Substitutions in a minibinder against a hemerythrin domain protein

The target is the hemerythrin HHE cation binding domain-containing protein from Thiohalomonas denitrificans.

Target sequence: MDAIEFLKVDHAHVRDLVGRMTASTAEQLDLRHQLFELLRQELEIHTRIEEHLLYPVIERQGSHEQEQVRDSLEEHQEMRDRLAQLAKIDPSDQHWKQSLIEFNEVLEHHLSDEEEDLFPRARREIGSELEQMGGRMYQEKGDRLREYSLR

Starting binder: SERKEALLARIRENIEKLRELVREGKLSHIARYRVEQIVTDAEVFGGRPDISVDFAALLVEQLEELYEDLRR

Co-folded model of the target and the binder:
């Protein structure tokens, strides 16, 4: 199992969470709170794994890769900012869903850019490192999930 | 190998145990989602024909730890 395969599966989980949130209704307040907390935890773990394990190896390949990693880090920050904005909106508020849609536009742009550009680049430039990296990503995800408690 | 096949069987066994916890209906929404997610990951990665013995052992360890945490 390599790191890119792991991250693509992770992307699918994040998209699934946003899809569940989008399908929810304003009357399902507890569900919306729980899905938002899951999304926050998923993105925190996912972006941390990329920032600590993948991006440092890619950016050492050259100045173009450094610029691409910088852009990705900016997108991660925009996603964090948008999540913080959504967190301030009452789930029963009519603006909650519009805020989620706006977050998803940033999210989908980022995920698609990675899948269509950054990930293929990683396979070409650091392919020999990706299998070991994927194992470390799986272990890190498991360790972080245990920290967040499933209660 | 014989060890690898034993680990793969344990992966499948632990996946079924976790799915049984979901079917019992006593898990919180967060715990249920996490189980479904981790089971999906284990099926995708554990179903690869080229899975290493070391990685299969990691899957078993993490599935078993999740099950034990949820049982308590």
């Amino acid at each position: 199992m390599d790191a890119i395969e792991f991250l693509k599966v992770d992307h699918a989980h994040v998209r699934d969470l946003v899809g569940r949130m989008t399908a929810s209704t304003a009357e399902q307040l507890d569900l919306r709170h729980q899905l938002f907390e899951l999304l926050r935890q998923e993105l925190e773990i996912h972006t941390r794994i990329e920032e600590h394990l993948l991006y440092p190896v890619i950016e050492r390949q050259g100045s173009h890769e450094q610029e691409q990693v910088r852009d990705s880090l900016e997108e991660h920050q925009e996603m964090r900012d948008r999540l913080a904005q959504l967190a301030k909106i009452d789930p029963s508020d009519q603006h909650w869903k519009q805020s989620l849609i706006e977050f998803n536009e940033v999210l989908e742009h980022h995920l698609s850019d990675e899948e269509e550009d950054l990930f293929p680049r990683a396979r070409r430039e650091i392919g020999s490192e990706l299998e070991q990296m994927g194992g470390r990503m799986y272990q890190e995800k498991g360790d972080r999930l245990r920290e967040y408690s499933l209660r | 190998s014989e060890r690898k096949e034993a680990l793969l069987a344990r992966i499948r066994e632990n996946i079924e145990k976790l799915r049984e916890l979901v079917r019992e209906g006593k898990l919180s929404h967060i715990a249920r989602y996490r189980v479904e997610q981790i089971v999906t990951d284990a099926e995708v990665f554990g179903g690869r024909p080229d899975i290493s013995v070391d990685f299969a052992a990691l899957l078993v360890e993490q599935l078993e730890e999740l099950y034990e945490d949820l049982r308590r």

All structures and effects on binding here are computed, and none has been tested experimentally.

Once R71T is in the starting binder, predicted affinity is about the same. Neither arginine nor threonine keeps a steady target contact from the end of helix 3, so there is probably little to lose. The starting binder remains the template, the best design so far, on which each new one is built.

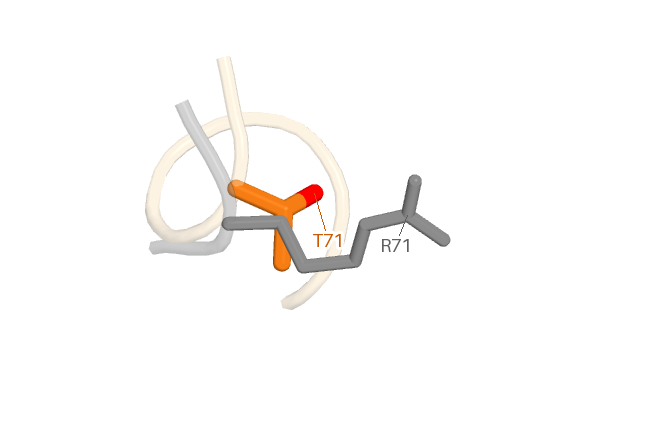
R71T, with no target residue close enough to draw; close-ups show old side chains in gray, new ones in orange and target residues in blue. Here and below, any dashes link polar atoms that lie close in one sampled model; the text follows the consensus of the predictions, so the two can differ.

Next is F45Q, and predicted binding worsens sharply. The binder's F45, on helix 2, lies against target M1, F6, V9 and Y138, while glutamine reaches only M1. A polar amide is likely a poor substitute for an aromatic ring in such a greasy patch.

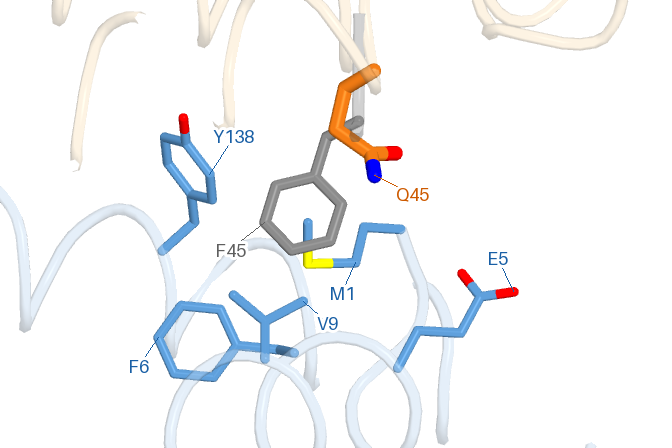
F45Q with target M1, E5, F6, V9 and Y138.

The call for V44S+F45M is that predicted binding is far down. Serine gives up valine's glancing contact with target V9. Methionine holds target M1 and Y138 but misses F6 and V9. This suggests that being hydrophobic is not enough at 45 and the ring's shape matters, although the serine may share the blame.

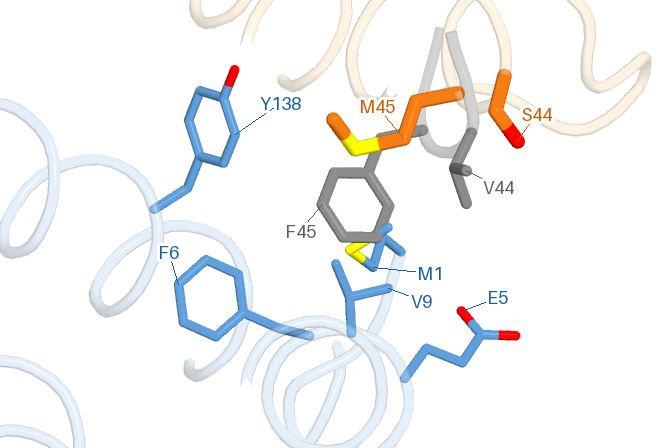
V44S+F45M with target M1, E5, F6, V9 and Y138.

Placed in the template, D41W+E65P shifts predicted binding unfavorably. On helix 2, the binder's D41 hydrogen-bonds to target H13 and forms a salt bridge with target K141, while E65 on helix 3 pairs with target R146. All those polar links go, and the binder sits differently, with tryptophan against target H13 and L38. Proline also tends to disrupt helices, so either substitution could be responsible.

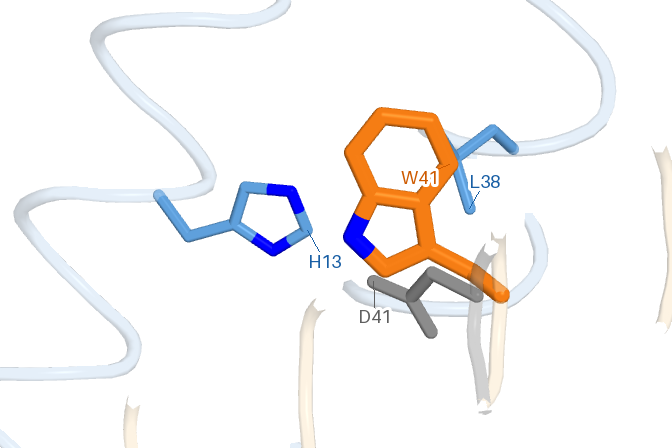
D41W with target H13 and L38, the old binder laid onto the new pose.

Carrying V44A+Q62A, the binder is expected to attach much less firmly. In the template, V44 grazes target V9 and Q62, on helix 3, rests against target Y138. Alanine shortens both side chains and plausibly removes that support, but the model finds no reliable placement from which to read new contacts.

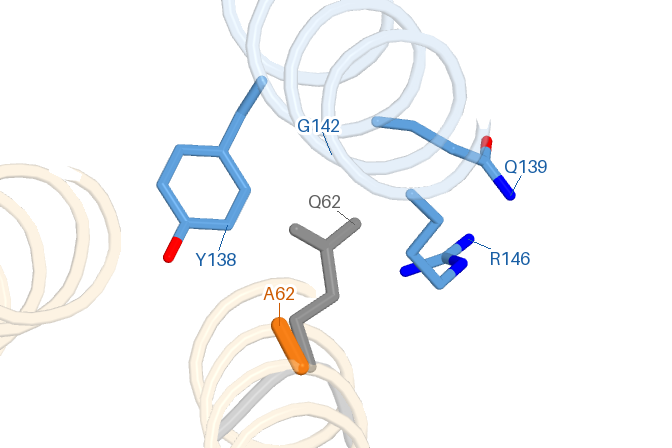
Q62A laid onto the earlier pose, with target Y138, Q139, G142 and R146.

For A31S+L59A, the predicted effect on binding is unfavorable. Serine on helix 2 loses alanine's contact with target L150. Alanine at 59 still touches target Y138, but the binder's nearby F55 comes away from target M1 and Y138, and its F45 from target V9. The leucine may help brace this hydrophobic cluster, though it is not changed on its own.

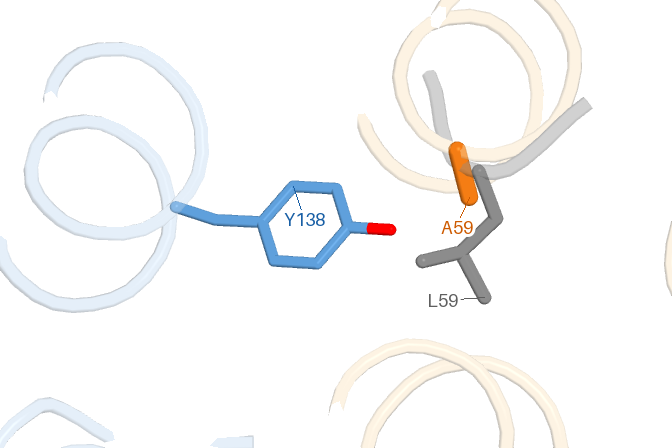
L59A with target Y138.

With Q37R+T40N in the sequence, predicted affinity is much lower. Both original helix 2 residues lean on target H13, and Q37 also hydrogen-bonds to target E42. The variant has no dependable docked structure. One guess is that a long, positive arginine fits badly so near target K141.

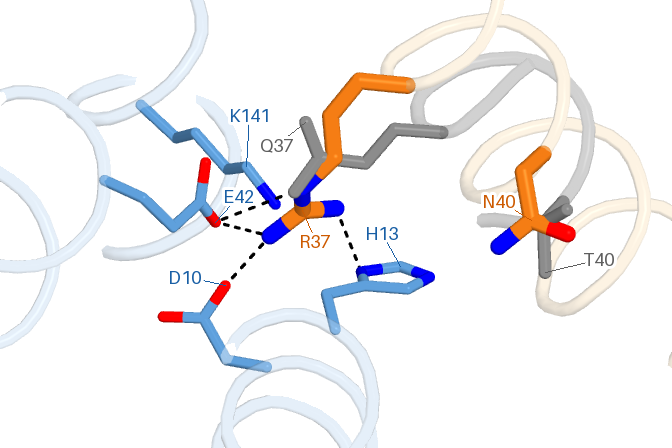
Q37R+T40N with target D10, H13, E42 and K141.

Next comes N14D, and predicted binding improves. Position 14 is on helix 1 and has no lasting target contact as either residue. Elsewhere, the binder's H29 loses its hydrogen bond to target Q34, but that also happens with the neutral R71T. The contacts do not explain the gain. N14D joins the template.

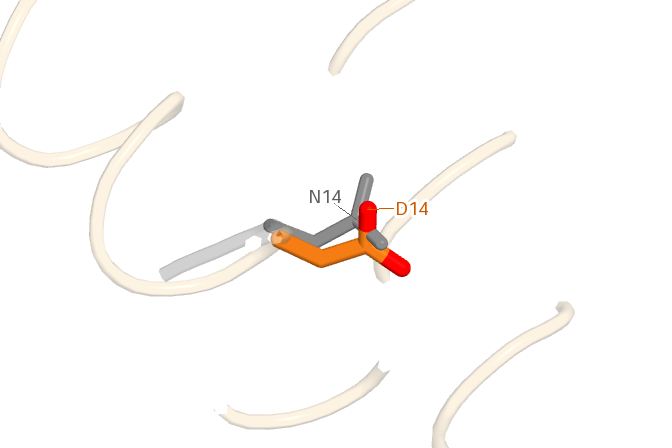
N14D, with no target residue close enough to draw.

On F55Y+L66S, both in helix 3, the call is that predicted binding is far down. The binder's F55 touches target M1, G135 and Y138, whereas tyrosine lies against M1, G134 and G135 and leaves Y138. Serine trades leucine's faint contact with target L150 for an equally faint one with R146. Losing the contact between aromatic rings may hurt, as may a polar residue that weakens the binder's own packing.

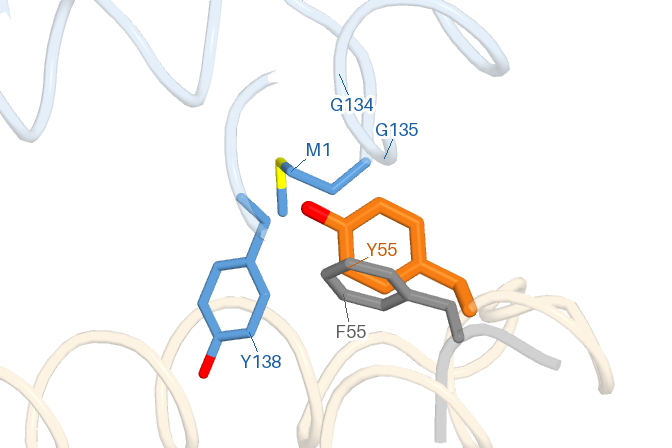
F55Y with target M1, G134, G135 and Y138.

Added to the template, V44I leaves predicted binding about where it was. The extra methyl turns a brush with target V9 into proper packing, while the binder's T40 slips off target H13. The two changes may offset each other, and the template keeps valine.

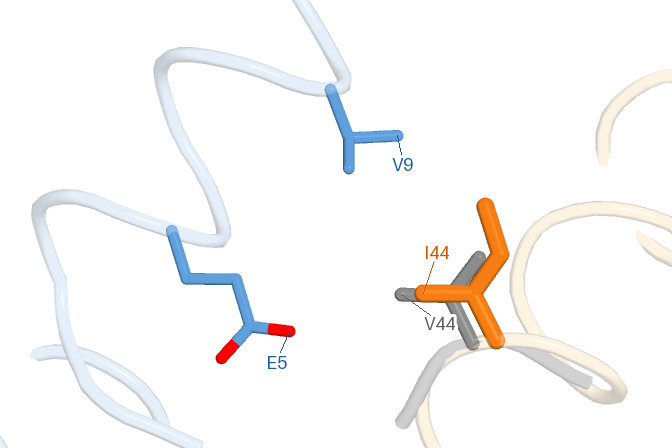
V44I with target E5 and V9.

With H29N+R34S, the binder is predicted to hold on far less firmly. In the template's helix 2, H29 sits against target L31 and L35. The binder's R34 hydrogen-bonds to target Q41, forms a salt bridge with target E42 and lies along target L145 and L150. Serine is too short and lacks the charge to do all that, which makes it a likely culprit. Still, the model cannot place this variant with confidence, and the asparagine may contribute.

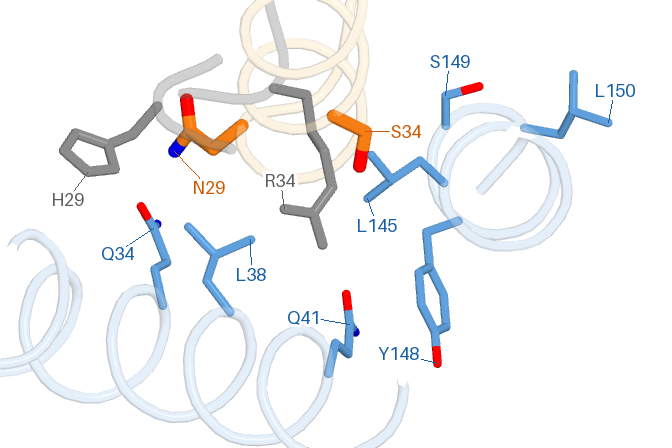
H29N+R34S with target Q34, L38, Q41, L145, Y148, S149 and L150.

The modelled effect of Q37Y+F55I on binding is strongly unfavorable, again without a trustworthy bound structure. It removes the glutamine that links target H13 and E42, along with the ring against target M1, G135 and Y138. Tyrosine may be too bulky at 37, and branched isoleucine may cover too little at 55.

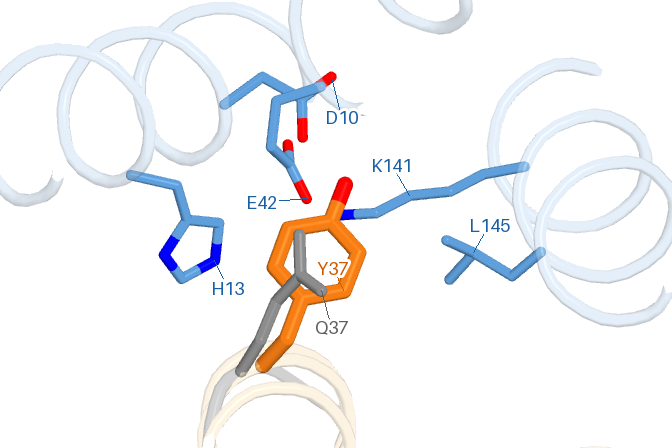
Q37Y laid onto the earlier pose, with target D10, H13, E42, K141 and L145.

Once H29F+V44I is in the sequence, predicted affinity is higher. Phenylalanine keeps histidine's contacts with target L31 and L35 and adds target Q34 and L38, while isoleucine settles against target V9. Since V44I alone made little difference, H29F probably supplies the gain, with a nonpolar ring suiting this leucine-rich surface. Both substitutions enter the template.

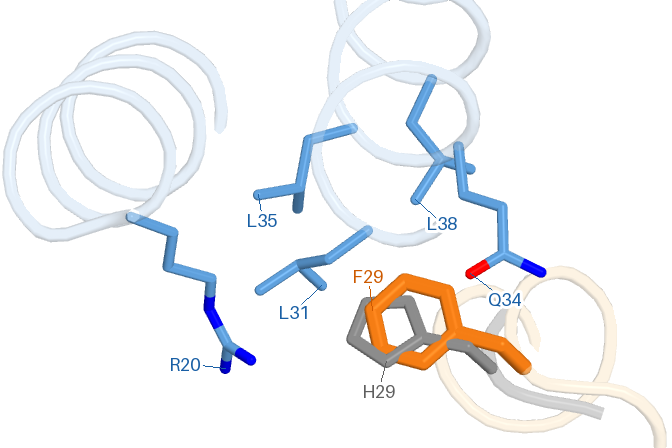
H29F with target R20, L31, Q34, L35 and L38.

Then comes I38V+I51V, and predicted binding improves. Valine at 38, on helix 2, gives up isoleucine's contact with target L145, and loop position 51 stays clear of the target either way. Meanwhile the binder's A31 and R34 regain contact with target L150, and its S28 hydrogen-bonds to that residue's backbone. Smaller side chains may let the binder settle closer there, but neither substitution can be credited separately. Both are carried forward.

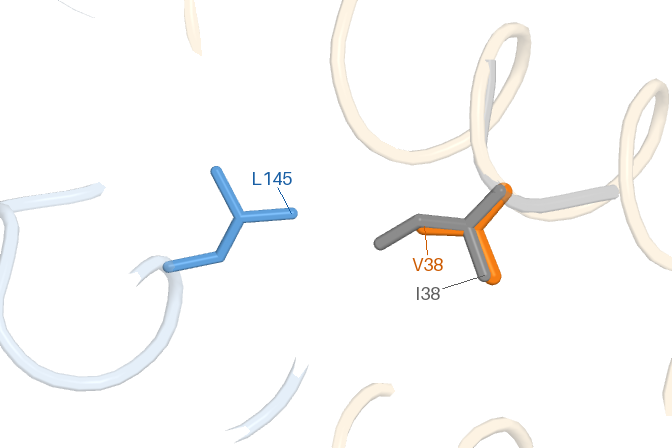
I38V with target L145.

The call for D41S+L58R is a steep drop in predicted binding. Serine loses the aspartate's links to target H13 and K141 and only skims target V9. On helix 3, arginine abandons leucine's packing against target Y138 and Q139 and hydrogen-bonds to the backbone of target G135. That new bond seems poor compensation for a salt bridge and a hydrophobic contact.

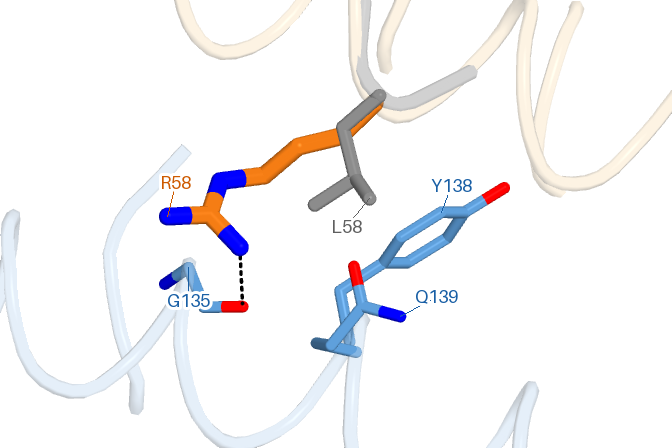
L58R with target G135, Y138 and Q139.

Put into the template, R48Y leaves predicted binding essentially unchanged. This loop arginine touches target M1 and forms a salt bridge with target E5, while tyrosine simply lies against both. The charge pair therefore looks replaceable, but the template keeps arginine.

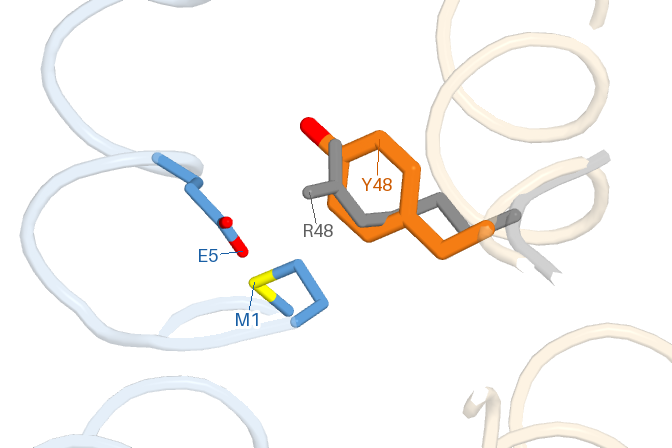
R48Y with target M1 and E5.

Carrying D41F, the binder is expected to attach less firmly. The ring leaves target H13 and K141 for target M1, F6, V9 and Y138, the patch the binder's F45 already occupies. F45 then loses target F6, and the binder's I44 loses target V9. Phenylalanine apparently crowds its neighbors while sacrificing the aspartate's polar bonds, a loss shared by the tryptophan and serine designs.

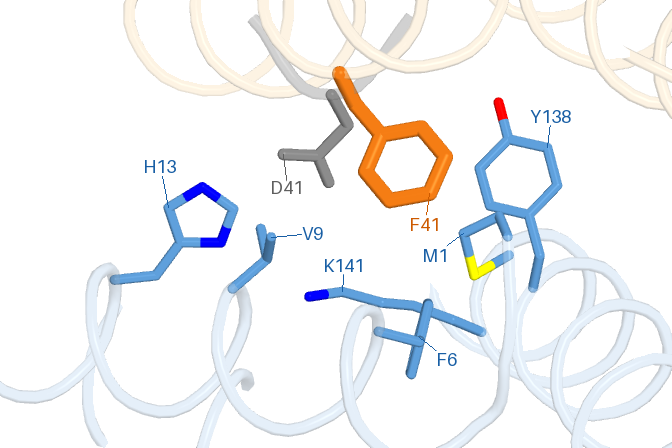
D41F with target M1, F6, V9, H13, Y138 and K141.

The best design overall is the start plus N14D+H29F+I38V+V44I+I51V. It is predicted to bind far better than the starting binder, with a confidently modelled interface.

Final binder: SERKEALLARIREDIEKLRELVREGKLSFIARYRVEQVVTDAEIFGGRPDVSVDFAALLVEQLEELYEDLRR

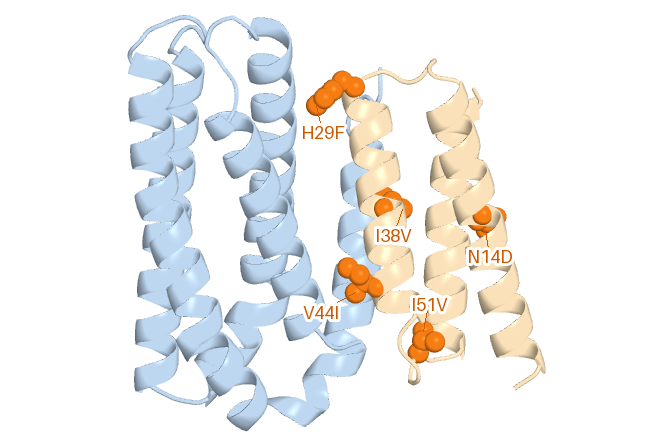
The final complex, with the target in pale blue, the binder in pale orange and side chains that differ from the start as orange spheres.

The predictions favor a binder whose helix 2 carries aromatic rings on either side of a polar center. Phenylalanine at 29 suits target L31, L35 and L38, and phenylalanine at 45 suits target M1, F6, V9 and Y138, with valine or isoleucine beside it at 44. Between them, the clearest preference is aspartate at 41, facing target H13 and K141. Arginine at 34 and glutamine at 37, both reaching target E42, also look worth keeping, as do the binder's F55, L58, L59 and Q62 around target Y138, although these are only changed in pairs.

Binder positions 48 and 71 tolerate the swaps tried, and the models prefer aspartate at 14, for unclear reasons, and the valine pair at 38 and 51. They argue against replacing the ring at 45, putting an aromatic at 41, or making the side chains around target Y138 smaller or more polar.